A binder for this pentapeptide repeat-containing protein from Pseudonocardiaceae faces a surface of mixed chemistry. Loops and adjoining strands place aromatic and aliphatic side chains close to charged and polar ones. Covering such a surface displaces water, and the problem is to repay that cost with groups of suitable shape and polarity.

The target sequence is: MEFLQCRGIGWQLELAQAQDVFVEDSRLDYAVLRIEKVKGHLVLSGCSLREAVITGDVSNVLFTDCDLTGAEFQATRAAGCDLRGSELTGARGLLTLRGATLDASQASSAAAAIVTDAGLLLGD

The starting design, a minibinder of 63 residues, is: VENEIVLNFGFDAGDFSEADARALSNLFRRLQQASDPDRRERLARDIEDIAREFERERRRRRQ

This is the structural model for those sequences.
């Protein structure tokens, strides 16, 4: 199943059983994605997910070249989740993504997001 | 903390699809629950812009 260039701003999406779902070039700002079970592939590519809330089992989910600025993760499982290439500035709940993959280019924004989420202030 | 929202953009529920109306309702709920003043202000501006975009797209589809 493919979603191409969709306007999903503020949508509440429940993926009870997702198998081979591809979301491409779509606007999901402020969306709530509740993921219960992924069979096969779930790939979000080139999507805007600014301020989205992503909950549930994100194991093996790929967020490729997505804008996750200010997104909130409330993951229950995240082994094999891949966030490489995605923007994580201001994201929250990154500590719920145990087992997810980042690349070195994301390390500083991920660290800043985790520190801020813990209540520490980042000075000039 | 003030959570009051005044809808004065000249649109009503009849101008939106059911899905668009639910999306706007979710954004308003987020606004009412936001405690950080800066985040609330950004969200209020975003809601206004999004609602205008939804109205414009709905008008195009009616043509």
């Amino acid at each position: 199943m493919e979603f191409l260039q969709c306007r999903g701003i503020g949508w509440q999406l429940e993926l009870a059983q997702a198998q081979d779902v591809f979301v491409e070039d779509s606007r999901l700002d402020y969306a709530v994605l509740r993921i219960e079970k992924v069979k096969g592939h779930l790939v979000l590519s080139g999507c805007s997910l600014r301020e989205a809330v992503i909950t549930g089992d994100v194991s093996n989910v790929l967020f490729t070249d997505c804008d996750l600025t200010g997104a909130e993760f409330q993951a229950t499982r995240a082994a094999g989740c891949d966030l490489r290439g995605s923007e994580l500035t201001g994201a929250r709940g990154l500590l719920t993504l145990r087992g997810a993959t980042l690349d070195a280019s994301q390390a500083s924004s991920a660290a800043a997001a985790i520190v801020t989420d813990a209540g520490l202030l980042l000075g000039d | 903390v003030e959570n009051e929202i005044v809808l004065n953009f000249g649109f009503d529920a009849g101008d939106f699809s059911e899905a668009d109306a639910r999306a706007l309702s979710n954004l308003f709920r987020r606004l009412q629950q936001a405690s950080d003043p800066d985040r609330r202000e950004r969200l209020a501006r975003d809601i206004e812009d999004i609602a205008r975009e939804f109205e414009r797209e709905r008008r195009r589809r009616r043509q």

All structures and binding outcomes described here are computed predictions, not measurements. Each mutant is made from the best design so far, called the working design, and is compared with it. The starting design fills that role at first, although it cannot be placed on the target with confidence.

R30M, in the binder's second helix, is predicted to render it neither more nor less potent at binding the target. A cationic side chain gives way to a flexible nonpolar one, but neither version has a reliable bound position, so there are no contacts to compare. The starting design is kept.

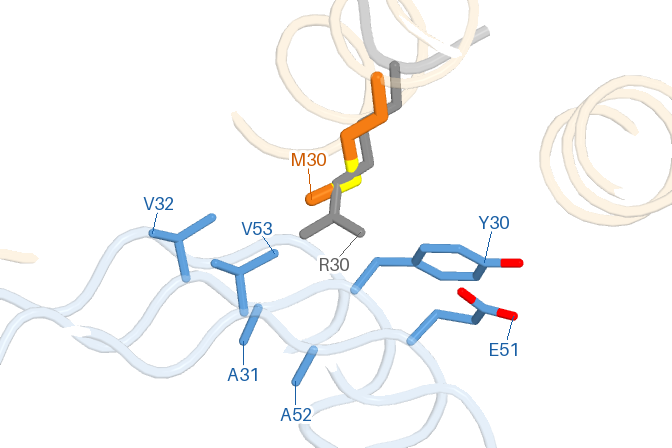
R30M is shown with the old side chain in gray, the new one in orange and target residues, including Tyr30, Ala31 and Glu51, in blue. Throughout, dashed lines are the polar contacts of just the one model drawn; some don't hold up in repeat predictions, and the text doesn't count them.

The next mutant carries A23L/E57R and is expected to underperform the working design. It enlarges a small side chain in the second helix and reverses a charge in the third. Its placement on the target is as uncertain as before, leaving the loss unexplained, and both substitutions are dropped.

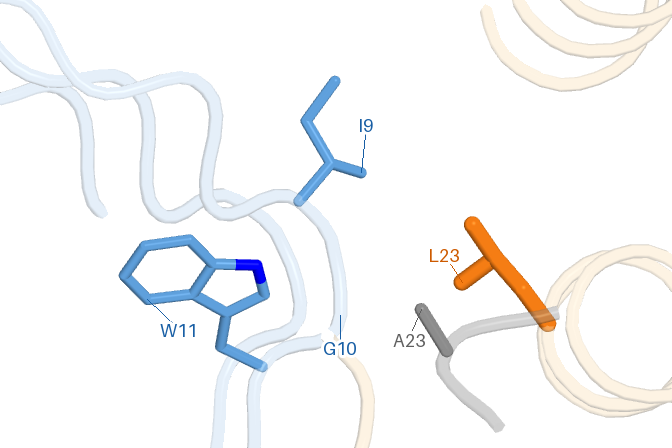
A23L is shown with target residues Ile9, Gly10 and Trp11.

If G14S is made, in a binder loop, binding is predicted to improve. The binder now has a credible bound position, yet its Ser14 makes no lasting contact with the target. Serine allows fewer backbone conformations than glycine, so the benefit may come indirectly, through a more ordered loop. G14S enters the working design.

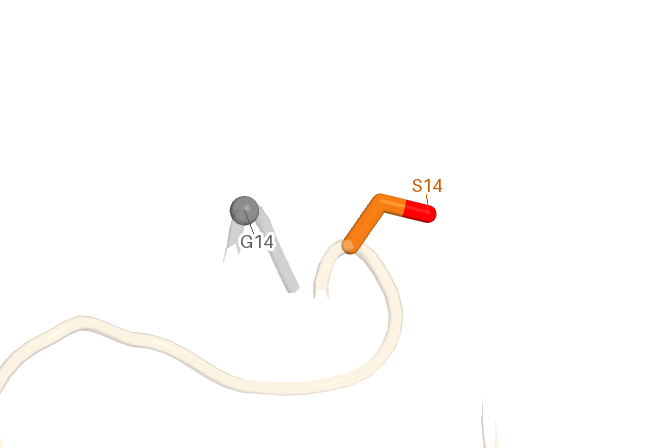
G14S is shown with no target residue near enough to be drawn.

The R30M/L43I mutant is computed to be a stronger binder than the working design. Before the change, binder Arg30 lies against target Tyr30 and hydrogen bonds to the target backbone at Tyr30, Ala31 and Glu51. Methionine gives up those bonds but keeps the contact with the tyrosine. In the third helix, binder Ile43 meets the same tyrosine, as leucine does, and elsewhere binder Asn26 gains a hydrogen bond to target Gln12. A better nonpolar fit around the ring is plausible, but the credit cannot be divided, since R30M alone was tested only in a binder with no settled position. Both are carried forward.

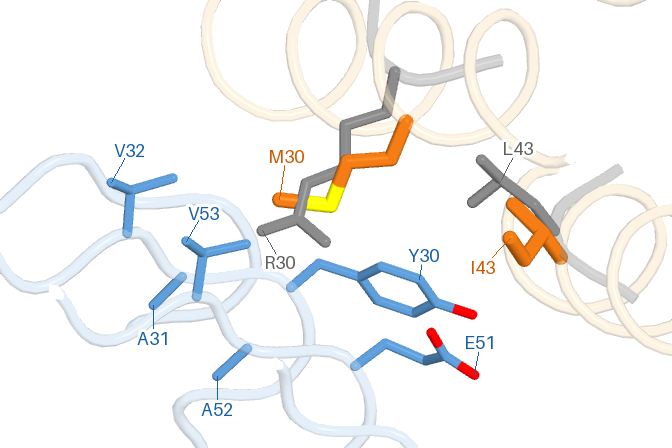
R30M/L43I is shown with target residues including Tyr30, Ala31, Val32 and Glu51.

L27I, in the second helix, renders the binder more potent in predicted binding. Leucine here rests against target Tyr30, whereas isoleucine reaches both Tyr30 and Gly10. The side chains are isomers, which points to shape as the cause: branching nearer the backbone seems to suit the space between these target loops. The gain comes even though binder Asn26 loses its hydrogen bond to target Gln12, and L27I is retained.

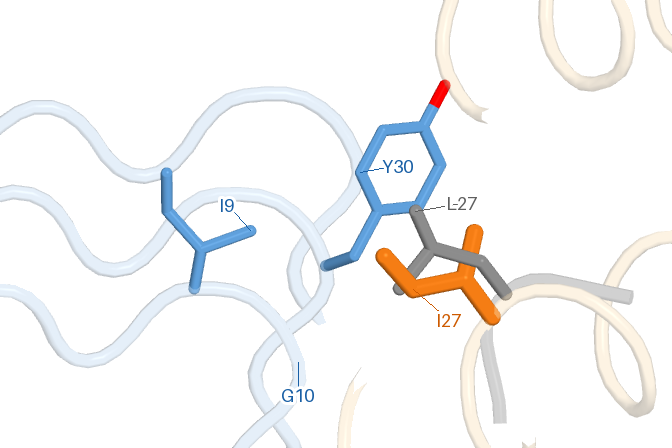
L27I is shown with target residues Ile9, Gly10 and Tyr30.

Carrying R39H/E53P, both in the third helix, the binder is predicted to fall far short of the working design. Binder Arg39 ordinarily forms a salt bridge with target Glu51, despite lying near target Arg92, and binder Glu53 pairs with target Arg27. The mutant replaces both bridging residues and can no longer be placed reliably. Proline may also distort the helix, so lost charge pairing cannot be separated from damage to the fold. Neither substitution is kept.

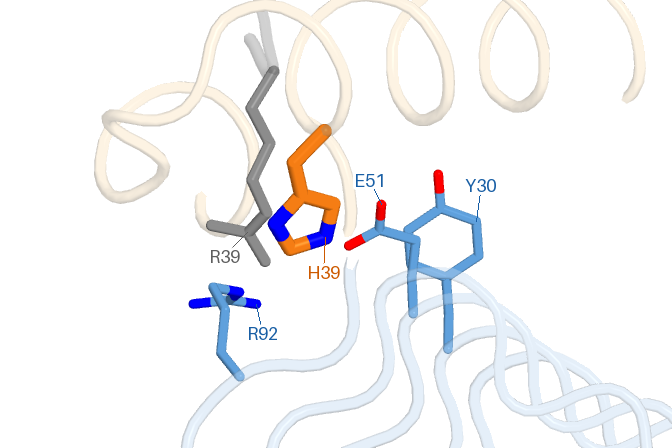
R39H is shown with target residues Tyr30, Glu51 and Arg92, the mutant being laid onto the earlier design's pose.

If D46E is introduced in the third helix, binding is expected to suffer. Both aspartate and glutamate touch target Tyr30 and hydrogen bond to it, so the contacts do not account for the difference. The longer side chain may pay more in strain or lost freedom to make the same bond. Binder Asp46 stays.

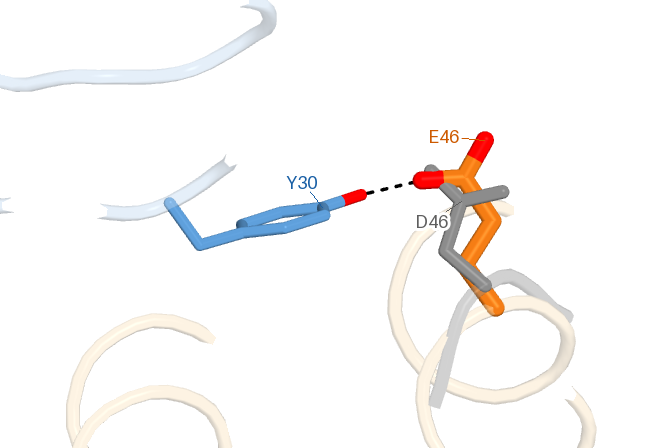
D46E is shown with target Tyr30.

The E57S mutant is about equal to the working design in modelled binding. Binder Glu57, in the third helix, forms a salt bridge with target Arg7, which serine only grazes. This bridge appears to contribute little on balance, as often happens when water competes well for both charges. With no gain, the substitution is not adopted.

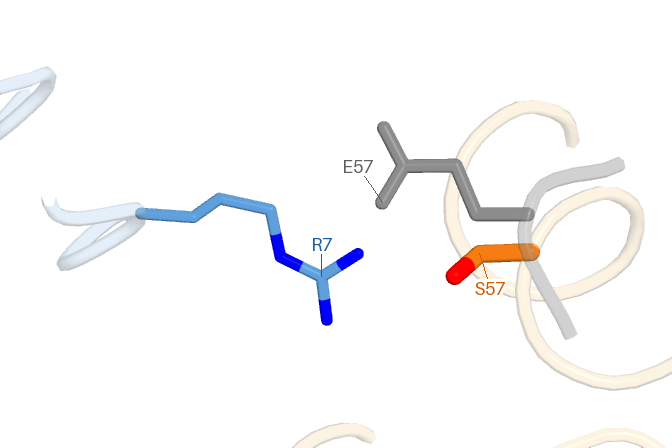
E57S is shown with target Arg7.

N26Y/R42K is predicted to make the binder less potent. In the working design, binder Asn26 hydrogen bonds to the backbone of target Gly10 and lies against Gln12. Tyrosine contacts target Gln12 and Val32 but lacks that bond. In the third helix, binder Arg42 only brushes target Tyr30 and Glu51, while lysine forms a salt bridge with Glu51 and approaches the like charge of target Arg50. Binder Arg61 also comes near target Arg7. The lost bond and added repulsion may outweigh the new contacts, though neither substitution is tested alone. Both are set aside.

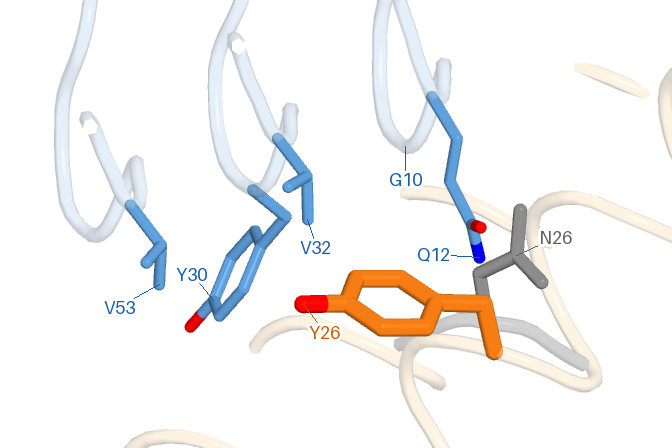
N26Y is shown with target residues including Gly10, Gln12 and Val32.

With I27L/I43L, the binder is computed to underperform the working design by a wide margin. Both restored leucines still touch target Tyr30, but binder position 27 no longer reaches target Gly10. The loss is more pronounced than the earlier gain from L27I, which suggests, without proving, that isoleucine matters at position 43 as well. Both isoleucines remain.

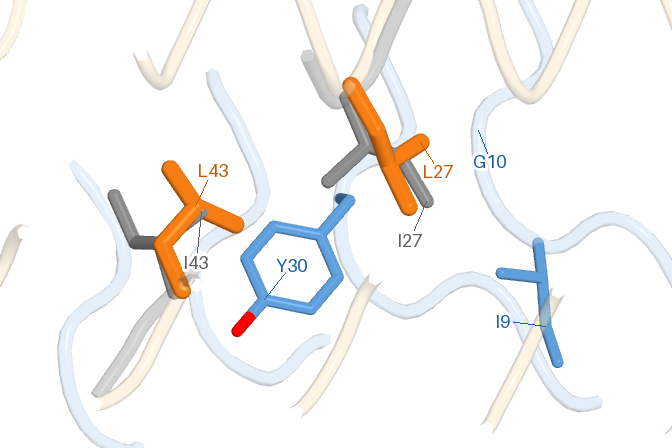
I27L/I43L is shown with target residues Ile9, Gly10 and Tyr30.

If M30V is made, predicted binding is severely compromised. Methionine lies against target Tyr30, but the shorter valine scarcely reaches it. The binder shifts, its Asn26 losing both the bond to the target Gly10 backbone and the contact with Gln12, and its Ile27 parting from Gly10. The reach of methionine thus seems to help seat the whole second helix, and it is retained.

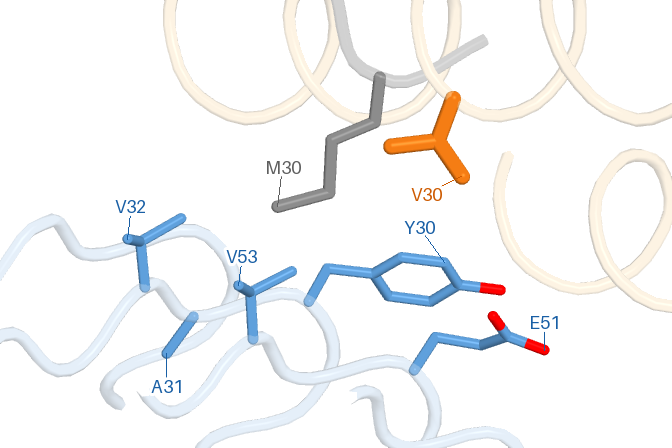
M30V is shown with target residues including Tyr30, Ala31 and Val32.

The A23S/I27T mutant is expected to be a far weaker binder than the working design. Binder Ala23 and Ile27 both cover target Gly10, with Ile27 also touching Tyr30, whereas the mutant has no dependable bound position. Each substitution brings a hydroxyl group into a nonpolar contact, where shedding its water is probably costly. Their separate shares are unknown, and neither is kept.

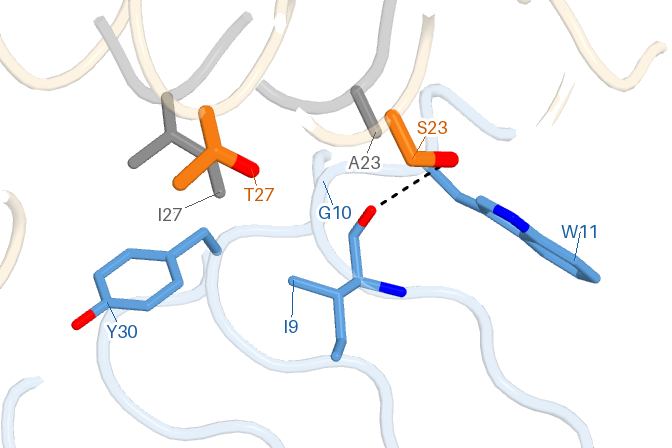
A23S/I27T is shown with target residues Ile9, Gly10, Trp11 and Tyr30.

A23Q renders the binder less potent in computed binding. Glutamine keeps alanine's contact with target Gly10 and extends to Trp11, but binder Ile27 loses its own contact with Gly10. Because glycine has no side chain, it permits a close approach, and a larger residue at position 23 may prop the helix away. Alanine stays.

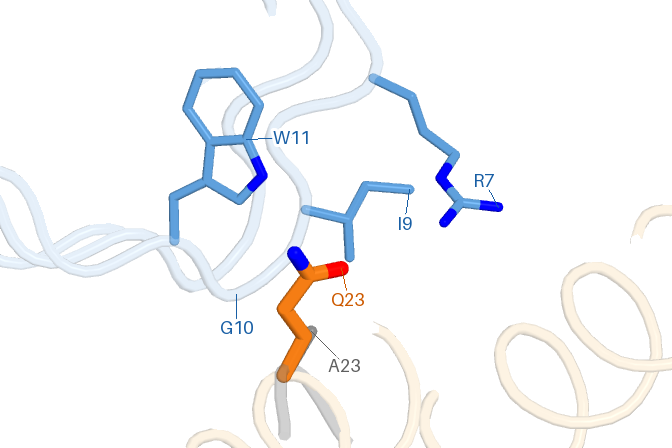
A23Q is shown with target residues Arg7, Ile9, Gly10 and Trp11.

Bearing D20W in its second helix, the binder is predicted to perform far below the working design. Binder Asp20 forms a salt bridge with target Arg7, and with tryptophan in its place no trustworthy arrangement of the complex emerges. Lost charge, added bulk or both may be responsible. The contrast with E57S suggests that two positions facing the same arginine need not be equally tolerant, although the replacements differ greatly. Asp20 is kept.

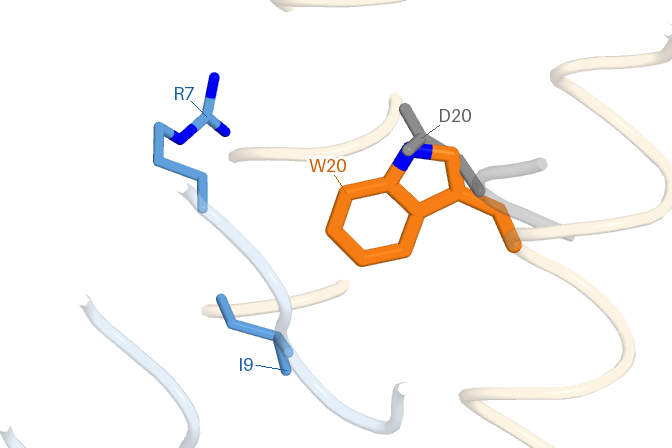
D20W is shown with target residues Arg7 and Ile9.

If E53K is introduced, binding is expected to weaken. The salt bridge between binder Glu53 and target Arg27 gives way to neighboring positive charges. Lysine is well suited to helices, so the exchange of attraction for repulsion is a likelier cause than a disturbed fold. The working design keeps its glutamate.

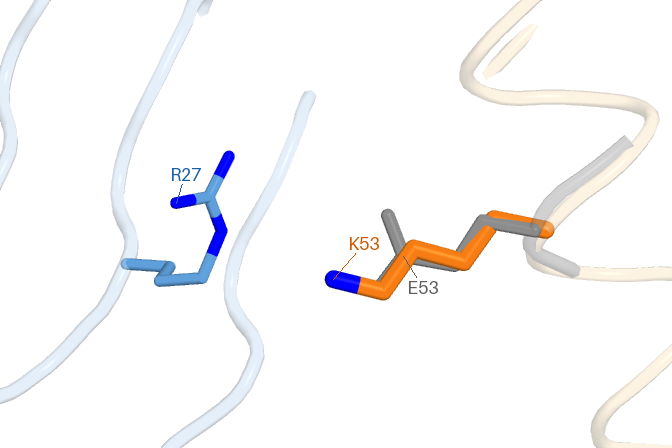
E53K is shown with target Arg27.

The S25G/E57D mutant is a stronger predicted binder than the working design. Binder position 25, in the second helix, has no persistent contact with the target as either serine or glycine. At position 57, aspartate preserves the salt bridge to target Arg7. The shorter acid might hold that bridge at less cost in flexibility, but the contacts do not explain the gain, and either substitution could supply it. Both are carried forward.

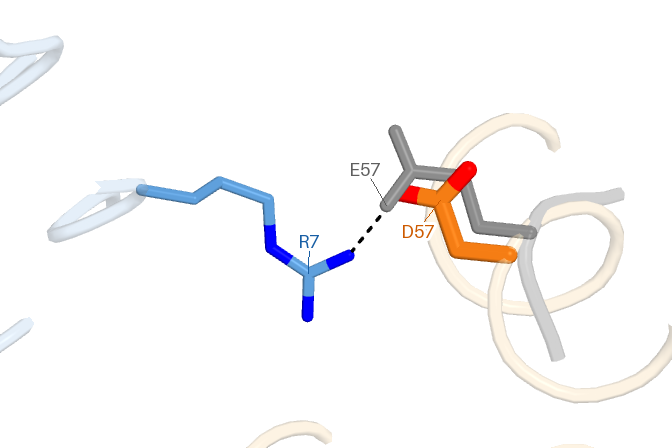
E57D is shown with target Arg7.

F16Y/A23N is predicted to leave the binder less potent. Binder position 16 lies in a loop and does not engage the target consistently with either ring, while Asn23 touches target Gly10 as alanine does. The contacts offer no clear cause. A larger polar residue at position 23 may fit poorly, as with A23Q, but an indirect effect of F16Y cannot be excluded. Neither is adopted.

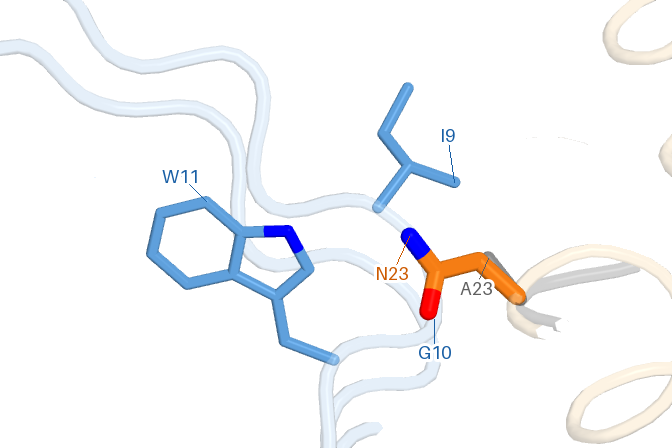
A23N is shown with target residues Ile9, Gly10 and Trp11.

The best design overall carries G14S/S25G/L27I/R30M/L43I/E57D. It has a confidently modelled interface and is predicted to bind far better than the starting design.

Its sequence is: VENEIVLNFGFDASDFSEADARALGNIFRMLQQASDPDRRERIARDIEDIAREFERDRRRRRQ

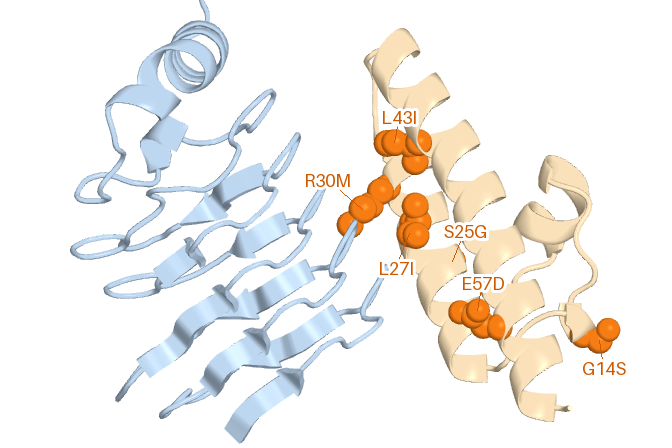
The final complex is shown with the target in pale blue, the binder in pale orange and the side chains that differ from the start as orange spheres.

For this target, the predictions favor a closely fitted nonpolar surface around its Tyr30, supplied by binder Ile27, Met30, Ile43 and Ile50, with the short acid Asp46 adding a hydrogen bond. Isoleucine is preferred to leucine at position 27 and possibly at 43, and methionine to valine at 30. Against target Gly10, they favor a small Ala23 beside Ile27, with Asn26 bonding to the target backbone. Binder Ile50 and Phe54 also cover target Ile9, though neither is varied here. Away from the interface, serine is preferred to glycine at binder position 14.

Around this center, the favored design offers complementary charges: binder Asp20 and Asp57 toward target Arg7, binder Glu53 toward target Arg27, and binder Arg39 toward target Glu51. Of these, position 57 can give up its charge at little predicted cost. The predictions argue against a bulky neutral residue at 20, a positive charge at 53, a longer acid at 46 and a larger polar residue at 23. On the less certain evidence of paired substitutions, they also discourage hydroxyl groups at 23 and 27, tyrosine at 26 and proline within the third helix.